Scientist: The binder covers a mostly helical face of a bacterial nucleotidyltransferase substrate binding protein of the HI0074 family.

Target: MIDPIPRWAYRFDNYHRALILLEEAINLDRPLSQLEKEGLIQRFEYTMELAWKTLKDYLESEGLVLEPITPRTIIRSAFEARIIHQGDTWQQALDARNRMAHTYNLATFERVLTEIRDHYFTAFKELDEFLAPRRLEIDPP

Starting design, an 80-residue minibinder: SEISEFLSEIIRIFRRVLKRISEFESSEESEIPSPSLKKFISYIKRVPSLIDSGNISKHELKFAKENIQMREEVLEDFFD

Computed backbone of the complex, before any changes:
């Protein structure tokens, strides 16, 4: 059975939901507990995973041949296709995600949290704003 | 009880995540870093202990529940 909705659209729906959860976490009007800080980093990490996976599927749906398939090459291809515009910010976000996957260092955590609030979330929002109208054109009436 | 049901759900998610990690390590779909998933497992293992010791607030529990549920949905998406 062929899926009537393309895979990138399903992944985008999850990306959008993940982004809402990340936004809620970065906008909490109180200090975060240690558990909440770890949870925020988890939200950042899976938002990044959904971002590049959604971009991979979207670029393939547009007819692009992606090789090699890595997060960095997909982000670069999305920048070249003018889907995203903050290429350096996205590469820095990927570096931060990879670093946080390997390290639970408090100083690194606090720096990444600041970077998410000040830089990465804006980039994620831009991608959401690019894909949202395109997602709506797929929904059946 | 609501706490008991949530703990059962966390254990179910934990077991599913472990199965998915094993599948990722044996397949070409190793795009999700194994260390990141191991940190997620460590994160969800802490919640029962914090509940038992009373060292978790309602806000923290809700935050953790939402985070764990969304992370599981992300893994399901990647496997299909």
């Amino acid at each position: 059975m062929i899926d009537p909705i393309p895979r990138w659209a399903y992944r985008f729906d999850n990306y959008h939901r993940a982004l809402i959860l990340l936004e809620e976490a970065i906008n909490l009007d109180r200090p975060l507990s240690q558990l909440e800080k770890e949870g925020l980093i988890q939200r950042f990490e899976y938002t990044m995973e959904l971002a590049w996976k959604t971009l991979k599927d979207y670029l393939e749906s547009e007819g692009l041949v992606l090789e090699p398939i890595t997060p960095r090459t997909i982000i670069r291809s999305a920048f070249e296709a003018r889907i995203i515009h903050q290429g350096d910010t996205w590469q820095q976000a990927l570096d931060a995600r990879n670093r946080m996957a390997h390290t639970y260092n408090l100083a690194t955590f606090e720096r990444v949290l600041t970077e998410i609030r000040d830089h990465y979330f804006t980039a994620f929002k831009e991608l959401d704003e690019f894909l949202a109208p395109r997602r709506l054109e797929i929904d059946p009436p | 009880s609501e706490i008991s049901e949530f703990l059962s759900e966390i254990i179910r998610i934990f077991r599913r995540v472990l199965k998915r990690i094993s599948e990722f390590e044996s397949s070409e779909e190793s795009e999700i870093p194994s260390p990141s998933l191991k940190k997620f497992i460590s994160y969800i293992k802490r919640v029962p202990s914090l509940i038992d010791s009373g060292n978790i607030s309602k806000h923290e529990l809700k935050f953790a529940k939402e985070n764990i549920q969304m992370r599981e949905e992300v893994l399901e998406d990647f496997f299909d």

What lies on that face?

Colleague: Nonpolar patches around the target's L35, Y46 and A101, among charged residues such as R43 and E49. The binder meets them with its second and third helices and nearby loops. Every structure and binding outcome here comes from computation, not measurement.

Scientist: Each step modifies the parent, the best design so far. Following L50→R, H59→L, E60→R and V74→A, how does the binder compare?

Colleague: It is predicted to bind far worse. Originally, the binder's L50 touches target L35, H59 grazes R30, E60 hydrogen-bonds to S33, and V74 rests on the target's Y46 and L50. The variant has no reliable pose, so new contacts are unknown. Losing nonpolar packing could contribute, but no single substitution can be blamed.

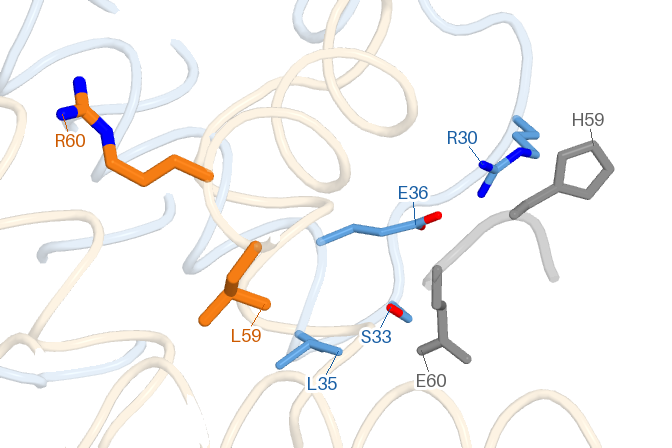
E60→R and H59→L laid onto the parent's pose near target R30, S33, L35 and E36, with old side chains gray, new ones orange and target residues blue. These views use one predicted model apiece and draw its polar contacts as dashes; a bond that most other predictions lack is treated as absent in the text.

Scientist: Is F78→L, in helix 3, expected to keep, gain or lose binding?

Colleague: Likely to keep it. Phenylalanine lies against the target's E49 and K53, while leucine reaches only E49. The ring seems dispensable.

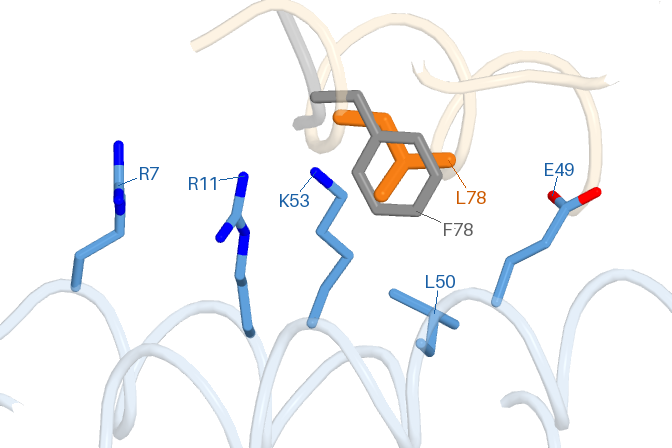
F78→L with target R7, R11, E49, L50 and K53.

Scientist: Does F78→Q disrupt association?

Colleague: No, predicted association is about the same. Glutamine holds no lasting contact, suggesting that this position adds little, though new hydrogen bonds from binder N67 to target G39 and R43 might compensate.

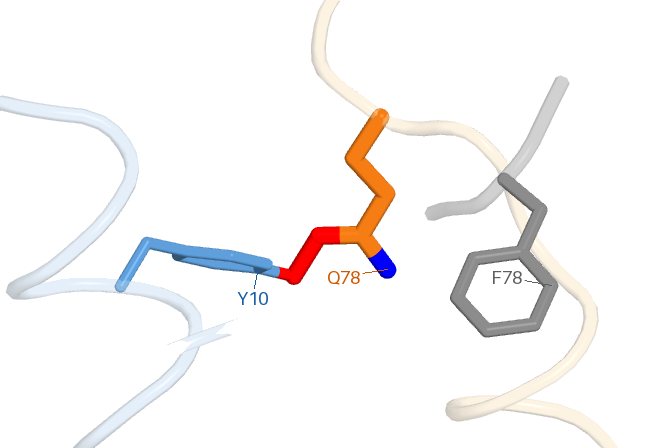
F78→Q near target Y10, with the old binder laid onto the new pose.

Scientist: What happens when the binder carries I56→F, in the loop before helix 3?

Colleague: Binding probably stays level. Both side chains lean on target L35, so either greasy shape appears to serve.

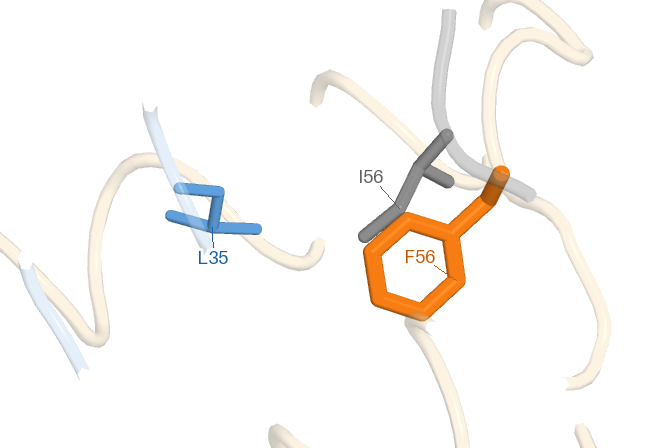
I56→F beside target L35.

Scientist: Does D80→N, at the binder's C-terminus, bring stronger binding?

Colleague: Yes, stronger binding is predicted, and this becomes the parent. The substitution removes a negative charge, but neither residue touches the target consistently, so the contacts leave the gain unexplained.

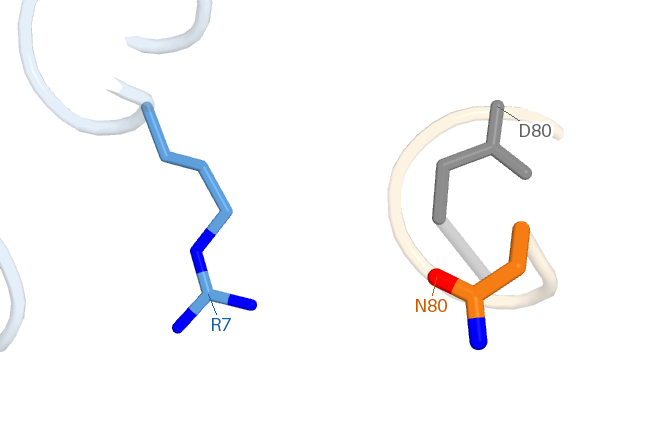
D80→N near target R7.

Scientist: Following I32→T, Y43→W, E73→P and F78→M, how does it compare?

Colleague: It is predicted to bind comparably, so the parent stays. In helix 2, tryptophan keeps tyrosine's packing and adds a hydrogen bond to the backbone of target L35. Meanwhile, threonine and methionine lose touch with target E49, and proline gives up the salt bridge to target R17. Gains and losses may cancel.

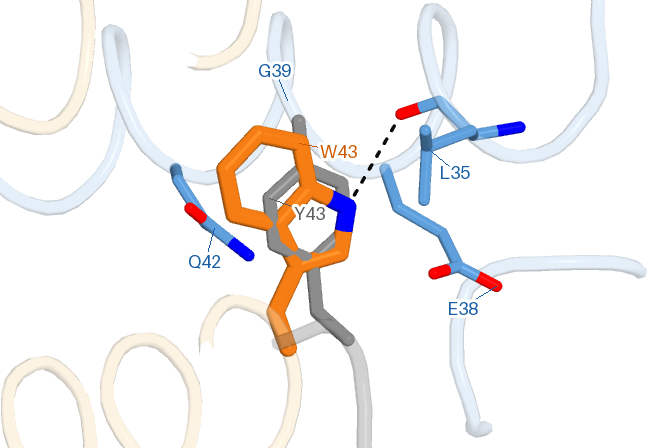
Y43→W with target L35, E38, G39 and Q42.

Scientist: Should S26→A keep, gain or lose binding?

Colleague: It is expected to keep it. This helix 1 position makes no regular target contact with or without its hydroxyl.

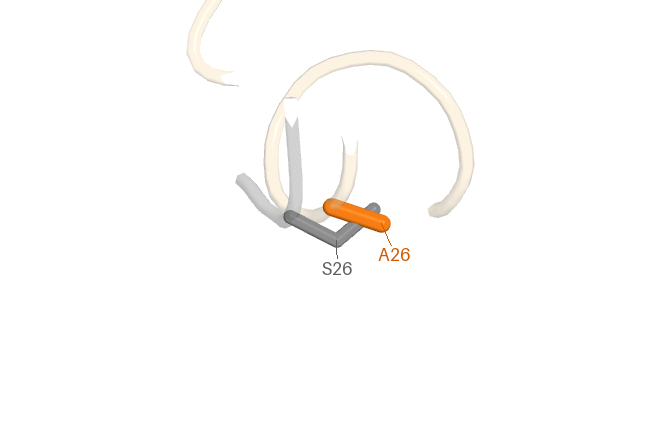
S26→A, with no target residue close enough to draw.

Scientist: Do F40→E and E73→Q disrupt association?

Colleague: No, association is predicted to improve, and both carry forward. In helix 2, phenylalanine touches target Q42. Glutamate keeps that contact and reaches target Y46, accepting a hydrogen bond that phenylalanine cannot. Glutamine at 73 loses the salt bridge to target R17 and only brushes N14. The new bond is a plausible cause, but this step cannot separate the two substitutions.

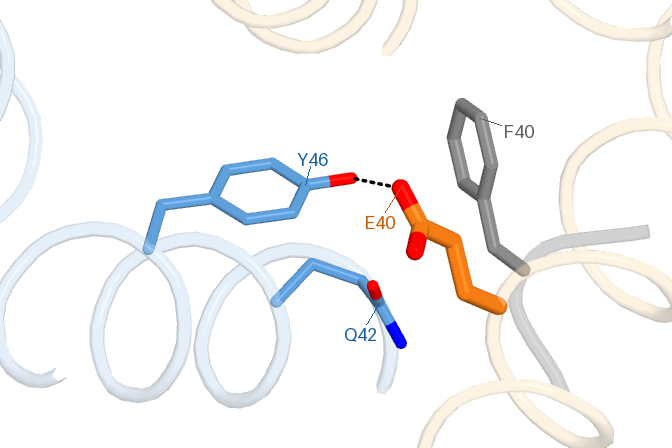
F40→E with target Q42 and Y46.

Scientist: What happens with S36→M, K39→Q, Y43→W and H59→A?

Colleague: Binding probably improves, and all four enter the parent. In helix 2, serine barely reaches the target, whereas methionine's long nonpolar chain lies across its R97, M100 and A101. Tryptophan again bonds to the target's L35 backbone and now also covers Q42. Glutamine gives up lysine's hydrogen bonds to the target backbone but stays against Y104, and alanine largely withdraws from target R30. Broader packing may explain the gain, though the credit belongs to the group.

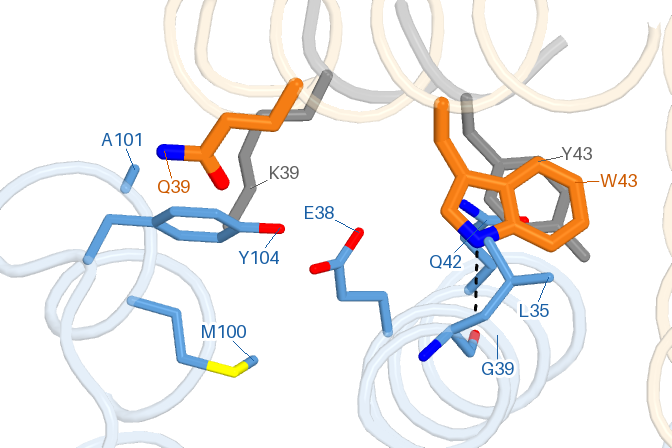
Y43→W and K39→Q with target L35, E38, G39, Q42, M100, A101 and Y104.

Scientist: Do E31→D, Q39→R, I56→N and R71→K bring stronger binding?

Colleague: No, predicted binding weakens sharply. Aspartate, in the loop before helix 2, trades contact with target P71 for a salt bridge to K53, and arginine at 39 pairs with target E45. But polar asparagine leaves target L35, and lysine at 71, in helix 3, loses the bridge to target E49. Binder M36 also slips off target M100. The new charge pairs apparently cannot offset the losses.

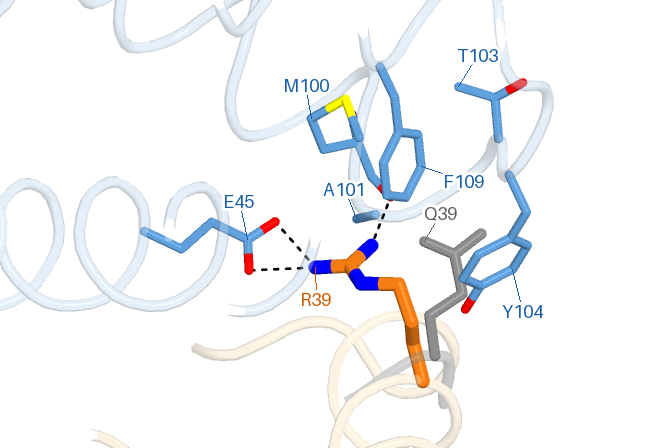
Q39→R with target E45, M100, A101, T103, Y104 and F109.

Scientist: Following Q39→R, W43→H, R71→V and D77→Y, how does it compare?

Colleague: It is predicted to bind worse. Arginine again pairs with target E45. The smaller histidine bonds to target E38 but loses the L35 backbone bond and the packing on G39 and Q42. Valine and tyrosine, both uncharged, forfeit salt bridges to the target's E49 and R11 respectively. Any of these changes could matter.

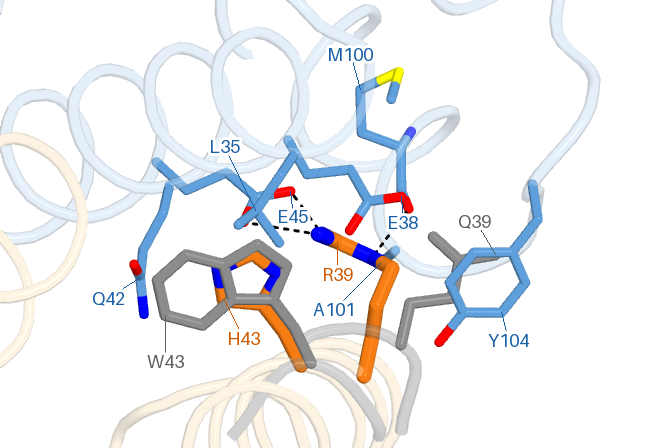
W43→H and Q39→R with target L35, E38, Q42, E45, M100, A101 and Y104.

Scientist: Is the variant with R71→L and F78→L expected to keep, gain or lose binding?

Colleague: Likely to lose it. Leucine at 71 still touches target Y46 but cannot form the salt bridge with E49. Leucine at 78 gains packing on both, where this parent's phenylalanine only grazes target K53. Since F78→L alone is neutral in the starting design, suspicion falls on position 71.

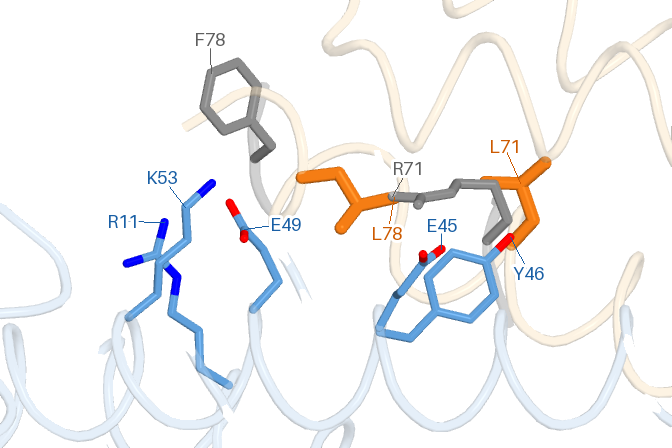
R71→L and F78→L with target R11, E45, Y46, E49 and K53.

Scientist: Does V74→I disrupt association?

Colleague: No, it is essentially unaffected in the predictions. Isoleucine keeps valine's contact with target L50 and adds Y46. The patch seems to accept an extra carbon without rewarding it.

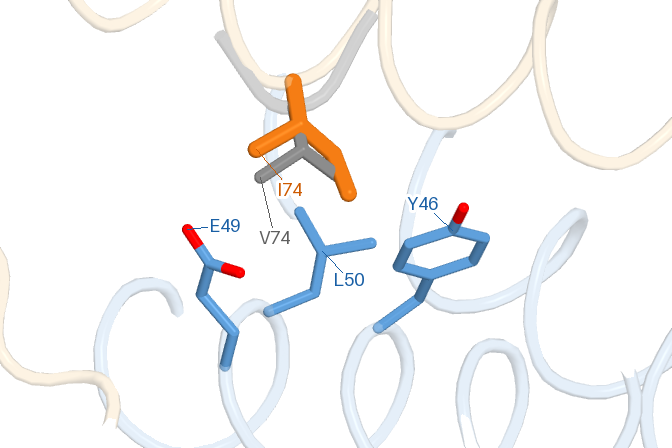
V74→I with target Y46, E49 and L50.

Scientist: What happens when the binder carries E40→F?

Colleague: Binding probably deteriorates, and by a lot. The hydrogen bond to target Y46 disappears, and the ring scarcely meets that residue or Q42. The binder's I32, P33 and M36 lose contacts too. This reversal isolates glutamate's value in the current parent, perhaps as a polar anchor that seats the neighboring stretch.

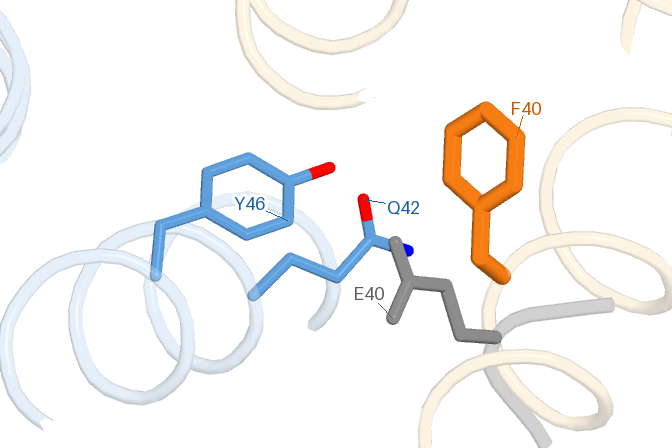
E40→F with target Q42 and Y46.

Scientist: Do R20→K and R71→L bring stronger binding?

Colleague: No, predicted binding weakens. Position 20, in helix 1, stays clear of the target with either residue. Leucine again keeps target Y46 and loses E49, while the binder's loop at 31 to 33 sheds contacts. Lysine, valine and leucine at 71 all lack that salt bridge and all accompany predicted losses. That suggests arginine's reach and charge both matter, although it is never replaced alone.

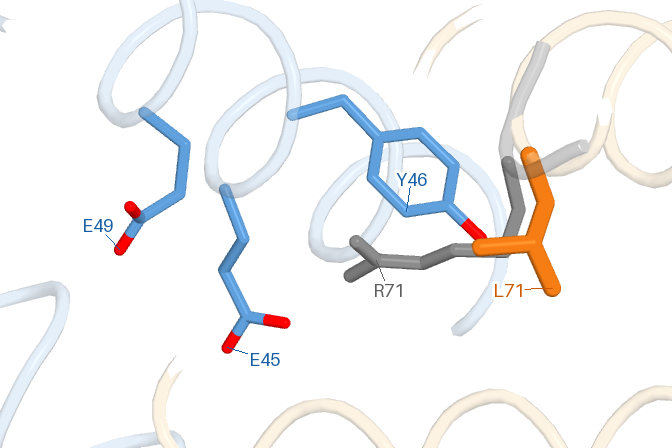
R71→L with target E45, Y46 and E49.

Scientist: Following R46→K and N67→S, how does the binder compare?

Colleague: It is predicted to bind comparably. Lysine, in helix 2, preserves the salt bridge to target E38. The shorter serine, in helix 3, keeps hydrogen bonds to the target's R43 and Y46 but drops those to G39 and Q42, so the full network seems unnecessary.

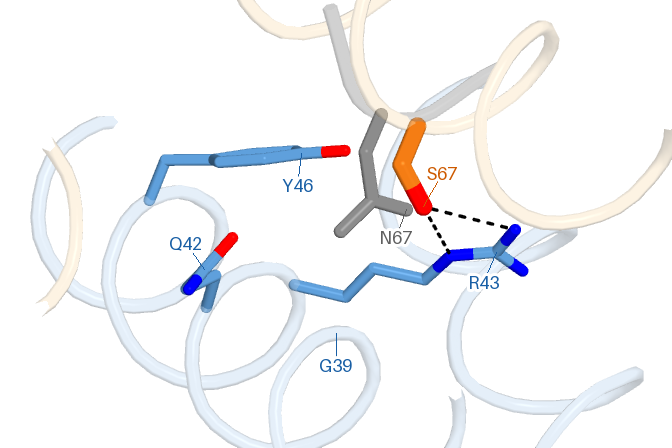
N67→S with target G39, Q42, R43 and Y46.

Scientist: Which design is best overall?

Colleague: The current parent, carrying S36→M, K39→Q, F40→E, Y43→W, H59→A, E73→Q and D80→N. It is predicted to bind far better than the starting design, with a confidently modelled interface.

Its sequence: SEISEFLSEIIRIFRRVLKRISEFESSEESEIPSPMLKQEISWIKRVPSLIDSGNISKAELKFAKENIQMREQVLEDFFN

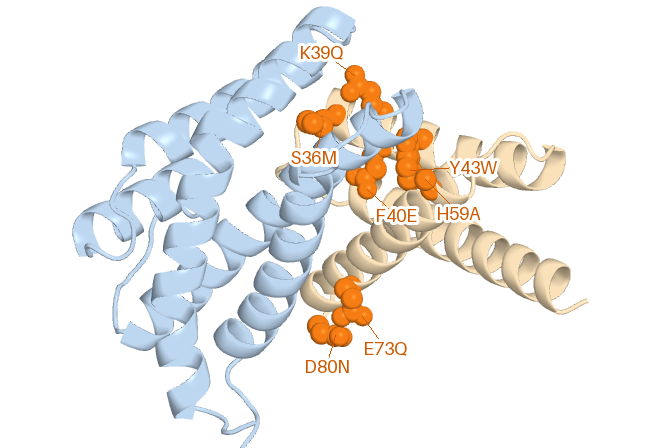
The final complex, with the target pale blue, the binder pale orange and side chains that differ from the start as orange spheres.

Scientist: So what does this target want from a binder?

Colleague: The predictions favor nonpolar packing held in place by specific polar partners. The clearest case is glutamate at binder position 40, bonding to target Y46, followed by arginine at 71, pairing with target E49. Methionine at 36 against target M100 and A101, and tryptophan at 43 over target L35 to Q42, are favored as part of a group.

The modelled interface also has nonpolar residues at binder positions 50 and 56 against target L35, and valine or isoleucine at 74 against target L50. Binder F63 lies on the target's G39, L40 and R43, and binder M70 on its A18, L21 and Y46, though neither is varied. Binder positions 46 and 77 supply opposite charges for target E38 and R11, while 26 and 78 look permissive.

The predictions argue against phenylalanine at 40, replacing arginine at 71, and, less certainly, stripping nonpolar cover from target L35 or adding arginine at binder position 39.